The starting design is a 64-residue helical minibinder directed against a GyrI-like domain-containing protein from Roseateles chitosanitabidus.

Starting design: SIKRELRAIGIIMTHIEELEGELRWLEENGGSEEVKEKIRETIEELKEILEELIEEVREKEREQ

Target: MDPKIVDLPEIPVIGMAIDTVPVSPDIPAMWPRFVARMDEIGPVAEPGVSYGVMEGCGPEAASDARLRYMAAVPVTPESALPEGLSRWAIPAGTYAVLRWPFGEIAQGFDFLYRQWLPASSWTLRAGPHFERYGDDFDPRDPNAILEIGLPVNAKASGT

Predicted structure:
């Protein structure tokens, strides 16, 4: 399945950030801690939506490279920053967005990095990558999906 | 609402699957026993957290 190419506006987020490595217990362990504090954040821009926002990943990243990961919710400009949480943003720009089974997130990113991107008209752009859990996400659904997103630019024409 | 807990459950399930895949690869390719044992410990910790969250969801649904 091919990703959709979309132009996104800037998506400001507030969340809980950690510096870690890929395949780390710290990422799943932080989610219950973030869930306990979600009610402190508001107003939110997309009710029921959550993001994992990450930087330091991609086809060139070493498997033990440092990764910044944020469990986050999208916010409006009126939202105040609660103590101990962080602001970030998914910058405005063009993204490749793929709907993918939730139990296979690493395989979805690997497909985008190693199969789709090299064969496509697109190149990776600097900036955070994301996973998006929509309002209808339920991991008990055997068909549950999420969206994974990469920042991309069109390749320069050789002609 | 249980949507927040469901998100955490989904994230944890995904990371367990990734770690189990890495462990299988290491077992098949002669990986370090120290690294494999760390991965096993991490999987066990995540399964404990997952069980707690699943029980929280079940309890909240019974109250509804």
């Amino acid at each position: 399945m091919d990703p959709k190419i979309v132009d996104l506006p800037e998506i400001p987020v507030i969340g809980m950030a950690i510096d870690t490595v890929p395949v780390s217990p710290d990422i799943p362990a932080m989610w219950p801690r973030f869930v306990a504090r979600m009610d402190e954040i508001g107003p939110v821009a997309e009710p029921g939506v959550s993001y994992g926002v990450m930087e330091g990943c991609g086809p060139e990243a070493a498997s033990d490279a440092r990764l910044r990961y944020m469990a986050a919710v999208p916010v409006t400009p009126e939202s105040a920053l609660p103590e101990g949480l962080s602001r970030w943003a998914i910058p405005a720009g063009t993204y490749a967005v793929l709907r993918w089974p939730f139990g296979e997130i690493a395989q979805g990113f690997d497909f985008l990095y190693r199969q789709w991107l090299p064969a496509s008209s697109w190149t990776l752009r600097a900036g955070p990558h994301f996973e998006r859990y929509g309002d209808d996400f339920d991991p008990r659904d055997p068909n549950a999906i999420l969206e994974i997103g990469l920042p991309v630019n069109a390749k320069a024409s050789g002609t | 609402s249980i949507k927040r807990e469901l998100r955490a459950i989904g994230i944890i399930m995904t990371h367990i699957e990734e770690l189990e895949g890495e462990l299988r690869w290491l077992e098949e390719n002669g990986g370090s026993e120290e690294v494999k044992e760390k991965i096993r410990e991490t999987i066990e910790e995540l399964k404990e957290i997952l069980e707690e969250l699943i029980e929280e969801v079940r309890e909240k649904e019974r109250e509804q």

The binder's first helix supplies most of the interface. Its K3 and R4 form salt bridges with target D135 and D39, its A8, I11 and I12 cover a hydrophobic patch around target W31, and its M13, T14 and E18 approach the target segment from F102 to A106. The second helix rests against target P25, P28 and A29. All structures and effects described here are model predictions that have not been tested by experiment.

## Variant 1: four sites in the first helix

The mutations L6→I, A8→G, I9→F and H15→Y are made together. Binder L6 and I9 lie against target P139, A8 against W31, and H15 against I27 and P28. Predicted affinity falls sharply, and the binder cannot be placed reliably. Glycine may destabilize the helix, or the aromatic rings may crowd the interface, but no single cause can be identified.

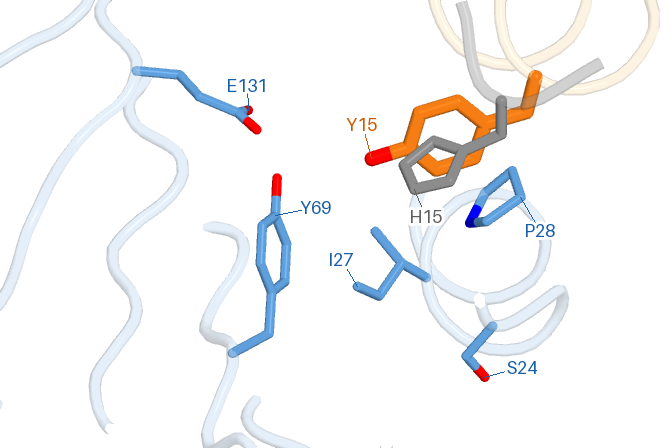
H15→Y near target I27, P28 and Y69, with the old side chain in gray, the new one in orange and target residues in blue. Dashes in these pictures mark polar contacts in a single prediction; only those that persist from model to model count as bonds in the text.

## Variant 2: position 11

I11→Y replaces a side chain that sits against target W31 and Y133. The modelled interaction gets weaker. No dependable pose emerges, though tyrosine is plausibly too long or too polar for this site.

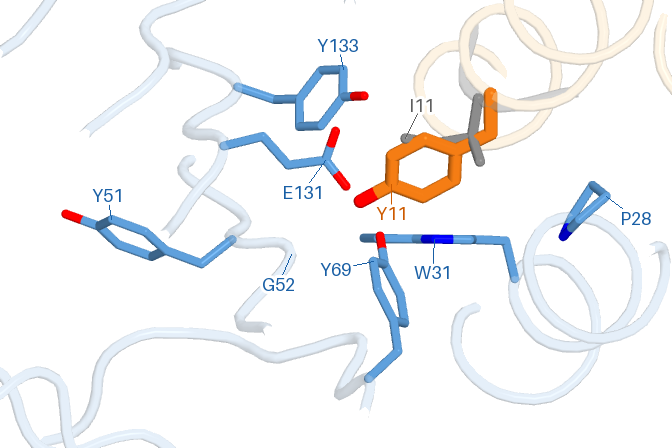
I11→Y among target W31, Y69 and Y133, with the variant superposed on the earlier design's pose.

## Variant 3: position 12

Binder I12 spans target P28 and P32, and I12→T is predicted to impair binding. The resulting geometry is uncertain, but a smaller, hydroxyl-bearing residue probably covers the proline rings less well.

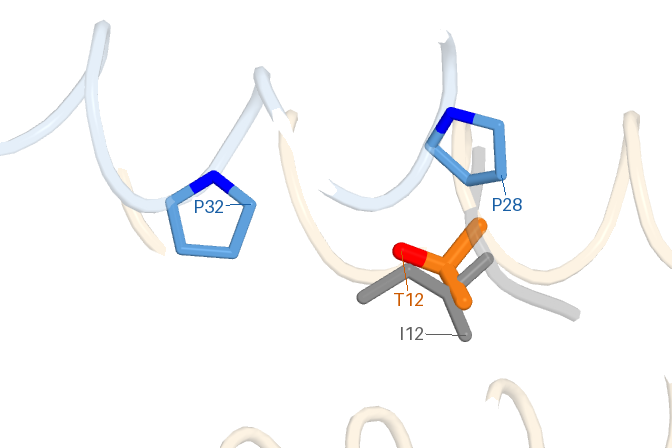
I12→T beside target P28 and P32.

## Variant 4: position 8

A8→L enlarges a residue that touches target W31. Predicted affinity is essentially unchanged, so alanine stays. Leucine reaches target P32 and V35 as well, which suggests that there is room here but little to gain by filling it.

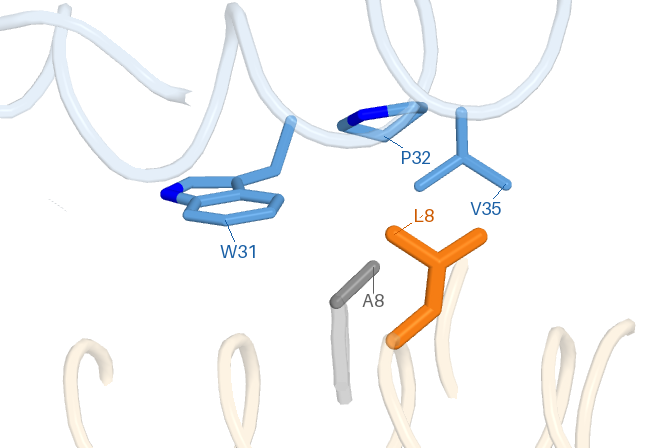
A8→L with target W31, P32 and V35.

## Variant 5: positions 10 and 46

G10→K and L46→F alter a glycine that grazes target F102, F137 and P139 and a leucine resting on target P28. The pair is predicted to weaken binding greatly. Without a reliable pose, crowding by either larger side chain is only a possible explanation.

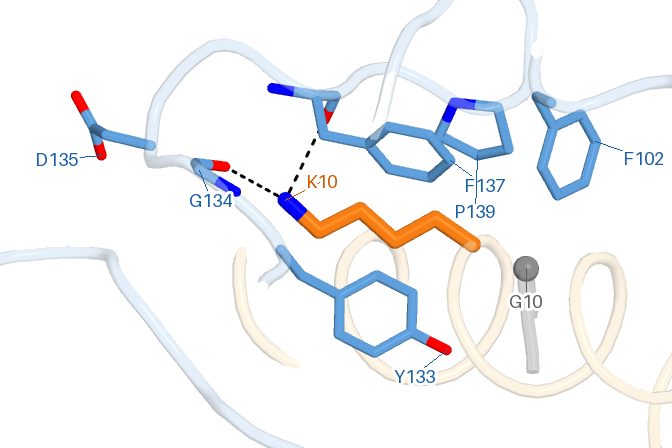
G10→K near target F102, F137 and P139.

## Variant 6: position 10

G10→Q changes only the glycine facing target F102, F137 and P139. Predicted affinity is lower, and the starting sequence remains the working design. Placement is again uncertain, but the lack of a side chain may be what lets the helix approach these target loops.

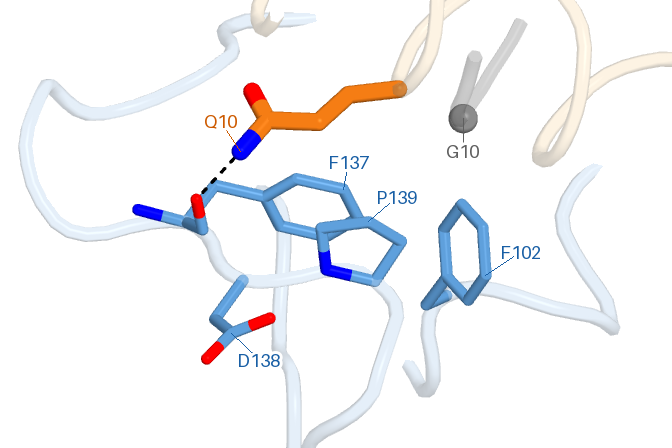
G10→Q with target F102, F137 and P139.

## Variant 7: positions 17 and 19

E17→R is combined with L19→Y. The glutamate only skims target G103 and E104, while the leucine contacts target V23. The modelled interaction gets much stronger, and this variant becomes the working design.

Binder R17 hydrogen-bonds to the backbone of target G103. Binder Y19 keeps the V23 contact and adds hydrogen bonds to the backbone of target P22 and S24. These bonds may anchor the helix to both loops, and removing a negative charge near target E104 may also help, although the two mutations cannot be assessed separately.

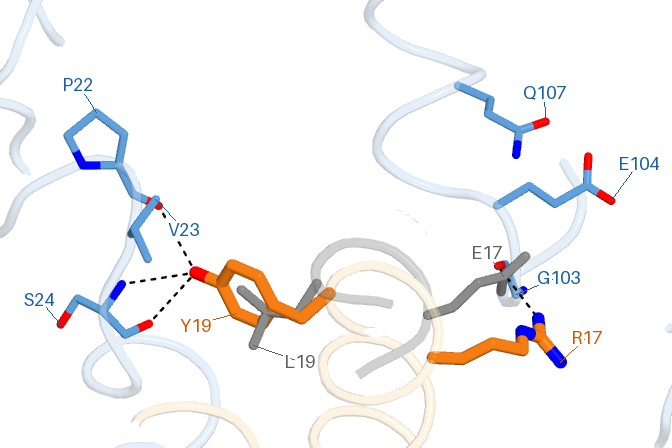
L19→Y and E17→R with target P22, V23, S24, G103 and E104.

## Variant 8: position 7

R7→M removes an arginine that hydrogen-bonds to target S50 and the backbone of G48 and G134, and lies against Y133 and F137. Predicted affinity rises, and the mutation is carried forward. Methionine settles against target W31, Y133 and P139. A flexible nonpolar chain probably suits these aromatic surroundings because it avoids the cost of stripping water from a charge.

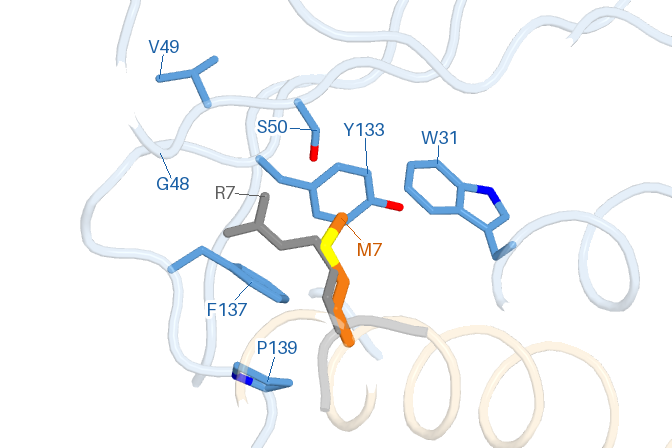
R7→M among target W31, S50, Y133 and P139.

## Variant 9: positions 8, 10, 19 and 45

This variant carries A8→S, G10→V, Y19→R and E45→S. In the working design, A8 meets target W31 and P32, G10 brushes F102, Y19 bonds to the loop around V23, and E45 touches P25. The set is predicted to weaken binding and is not kept.

Binder S8 retains its contacts and V10 reaches target F102 and P139, but R19 and S45 make only marginal contact. Loss of the tyrosine's hydrogen bonds, along with those of binder E18, may contribute.

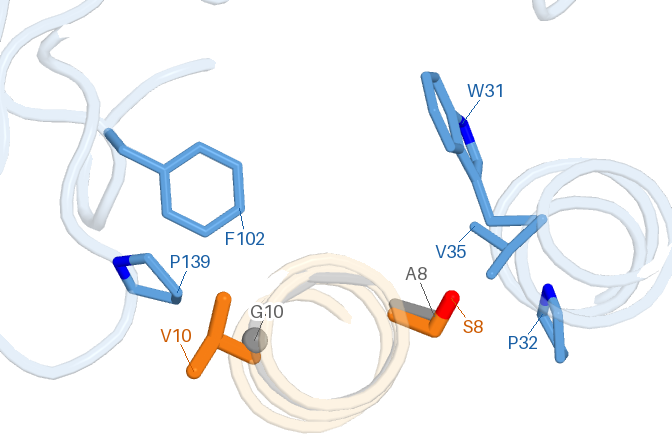
A8→S and G10→V with target W31, P32, F102 and P139.

## Variant 10: positions 3 and 15

K3→I and H15→F replace a lysine bonded to the backbone of target D135 and F137 and a histidine lying on target P28. Predicted affinity holds steady, and neither is adopted. Binder I3 meets target P139 and F15 covers target I27 and P28, so nonpolar contact may offset the lost hydrogen bonds.

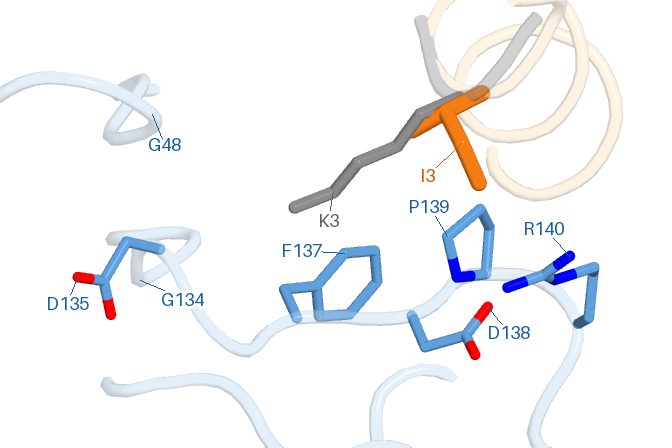
K3→I near target D135, F137 and P139.

## Variant 11: positions 45 and 49

In the second helix, E45→D and I49→R change residues that rest on target P25 and A29, respectively. Predicted affinity is much lower. Neither new residue keeps a stable contact, and binder Y19 loses its hydrogen bond to target P22. The shorter aspartate and the charged arginine probably match this nonpolar surface poorly, though either could dominate.

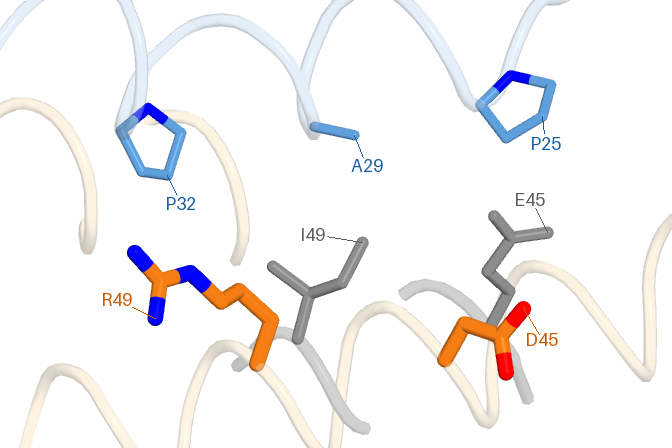
I49→R and E45→D with target P25, A29 and P32.

## Variant 12: lysine at position 4

R4→K exchanges the basic residue that pairs with target D39 and lies along V35 and M38. The modelled interaction is about as strong as before, and arginine stays. Lysine reproduces both the salt bridge and the packing, which likely explains the tolerance.

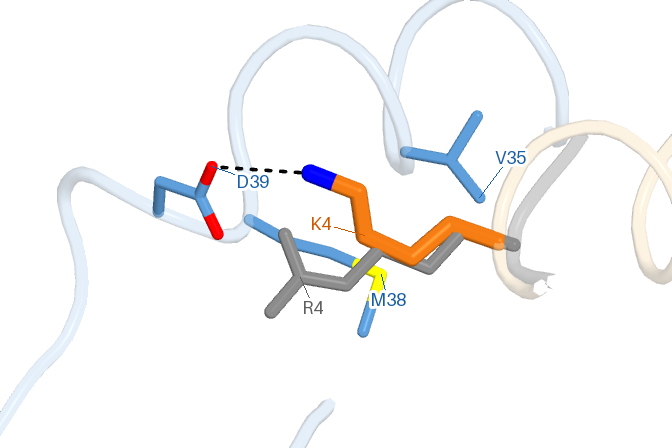
R4→K beside target V35, M38 and D39.

## Variant 13: positions 9, 14, 18 and 42

I9→V, T14→V, E18→L and T42→A are introduced together. Binder I9 has no persistent contact, T14 touches target G103, E18 hydrogen-bonds to the backbone of target I105 and A106, and T42 lies on target S24 and P25. The combination is predicted to improve binding, and all four enter the working design.

The binder shifts, bringing V14 against target F102, I105 and L146, and L18 against target I105 and F109. Binder A42 stays on target P25, and V9 just reaches target P139. Matching a hydrophobic patch with nonpolar residues at 14 and 18 is a plausible explanation, but no mutation is isolated.

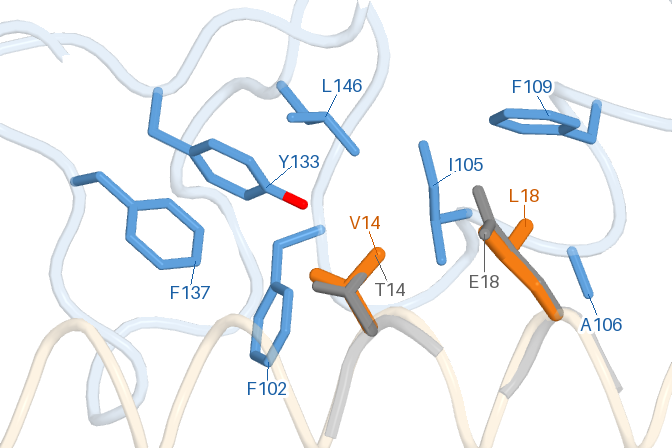
E18→L and T14→V with target F102, I105, F109 and L146, the earlier binder being superposed on the variant's pose.

## Variant 14: glutamine at position 4

R4→Q removes the charge from the residue contacting target V35, M38 and D39. Predicted affinity hardly moves, and the working design is retained. Glutamine touches target M38 and hydrogen-bonds to D39, apparently an adequate substitute for the salt bridge.

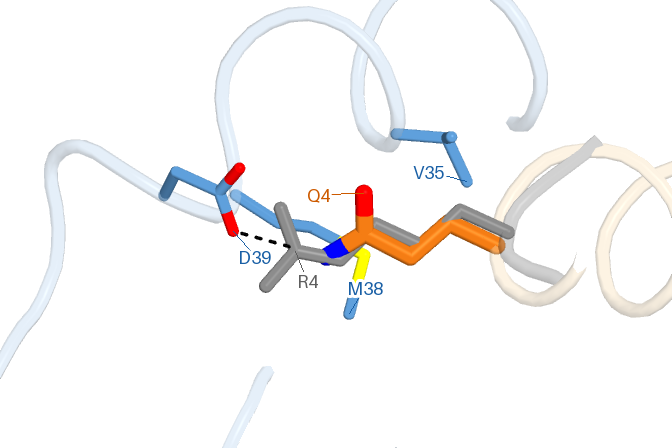
R4→Q beside target V35, M38 and D39.

## Variant 15: positions 4 and 54

R4→Q, again replacing the partner of target D39, is joined by I54→W at a site with no lasting target contact. Modelled binding strength stays much the same, so neither is kept. Glutamine behaves as before, and the tryptophan reaches target R140, a contact that seems to add little.

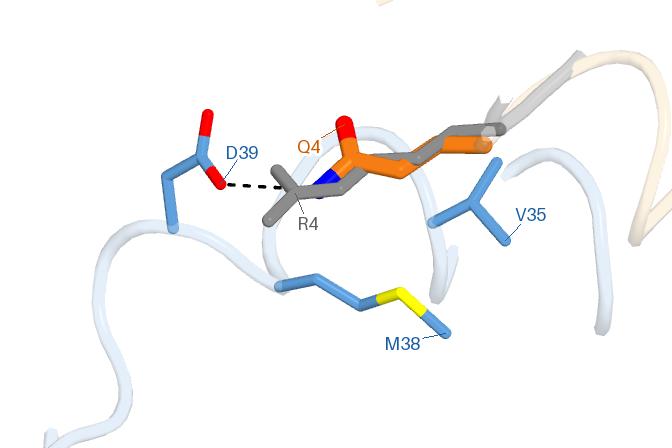
R4→Q with target V35, M38 and D39.

## Variant 16: positions 13, 14, 22 and 42

The mutations are M13→L, V14→F, E22→M and A42→L. Binder M13 and V14 share target F102, with V14 also touching I105 and L146. Binder E22 forms a salt bridge with target R114, and A42 sits on target P25. The modelled interaction gets far weaker.

The pose changes, and binder L13 and M22 hold no stable contacts. Binder F14 touches target F102, G103 and I105 but not L146, while L42 stays on target P25. The ring may be too bulky for valine's site, although the lost contacts at 13 and 22 could matter as much.

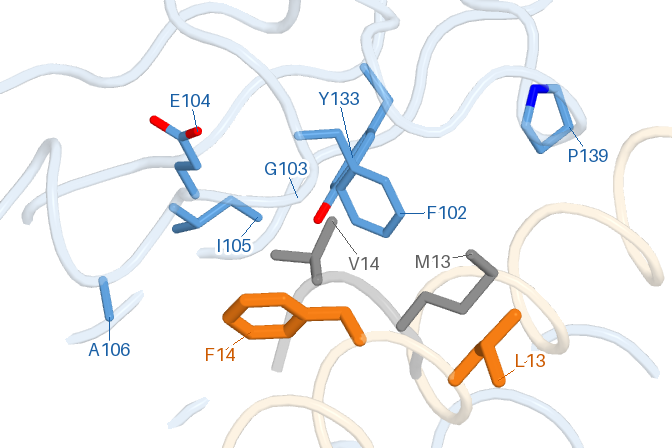
V14→F and M13→L near target F102, G103 and I105.

## Variant 17: position 45

E45→I, at a residue resting on target P25, leaves predicted affinity about level and is not adopted. Isoleucine keeps that contact, suggesting that reaching the proline matters more than carrying a charge.

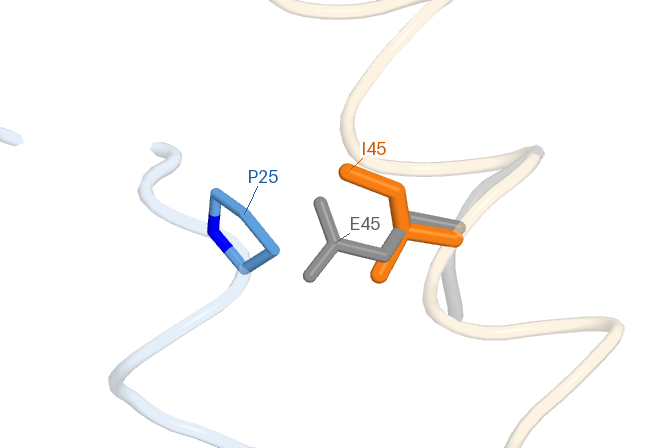
E45→I beside target P25.

## Variant 18: positions 7, 10, 22 and 46

M7→L, G10→A, E22→L and L46→N span both helices. Binder M7 contacts target W31, M38 and S50, G10 lies close to F102, F137 and P139, E22 pairs with R114, and L46 covers P25 and P28. Together they are predicted to impair binding severely. No trustworthy pose is available, so the contacts cannot show which change is responsible.

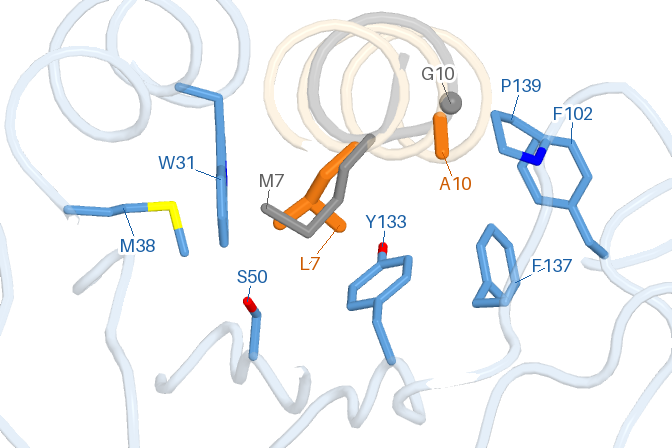
M7→L and G10→A among target W31, M38, F102 and F137.

## Variant 19: position 6

L6→T shortens a residue lying against target P139 and R140. Predicted affinity is similar, and leucine is retained. Threonine keeps only the P139 contact, so packing on target R140 appears dispensable.

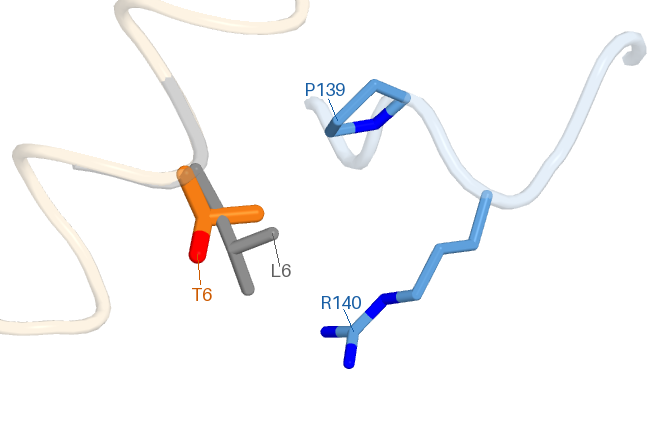
L6→T beside target P139 and R140.

## The final design and the target's preferences

The best design is variant 13, which carries R7→M, I9→V, T14→V, E17→R, E18→L, L19→Y and T42→A. Its predicted affinity is much higher than that of the starting design, and its interface is modelled with confidence.

Final design: SIKRELMAVGIIMVHIRLYEGELRWLEENGGSEEVKEKIREAIEELKEILEELIEEVREKEREQ

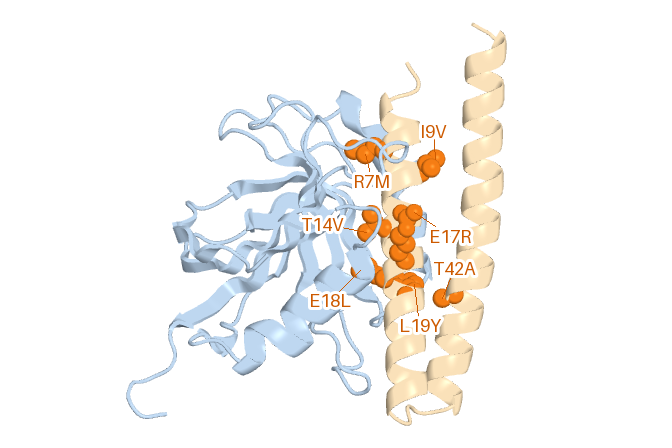
The final complex, with the target in pale blue, the binder in pale orange and side chains that differ from the start as orange spheres.

The predictions favor a largely nonpolar face on the binder's first helix. Methionine at 7 and isoleucine at 11 suit the region around target W31, and isoleucine at 12 suits target P28 and P32. Each is supported by a single mutation, with arginine at 7, tyrosine at 11 and threonine at 12 faring worse. Evidence from combined mutations favors binder M13, V14 and L18 against the patch formed by target F102, I105 and F109.

Around this core, the models favor binder R17 and Y19 as a pair, the first beside target G103 and the second hydrogen-bonded to the backbone of target S24. Binder position 4 accepts arginine, lysine or glutamine as a partner for target D39. Positions 6, 8 and 45 also allow some variation, though extra contact at 8 or 54 brings no predicted gain.

Glycine is preferred at binder position 10, where every variant with a side chain has lower predicted affinity, although only glutamine is tested alone. The predictions also discourage disturbing binder L46, I49 or the salt bridge from binder E22 to target R114, with the caution that each of these changes only alongside other mutations.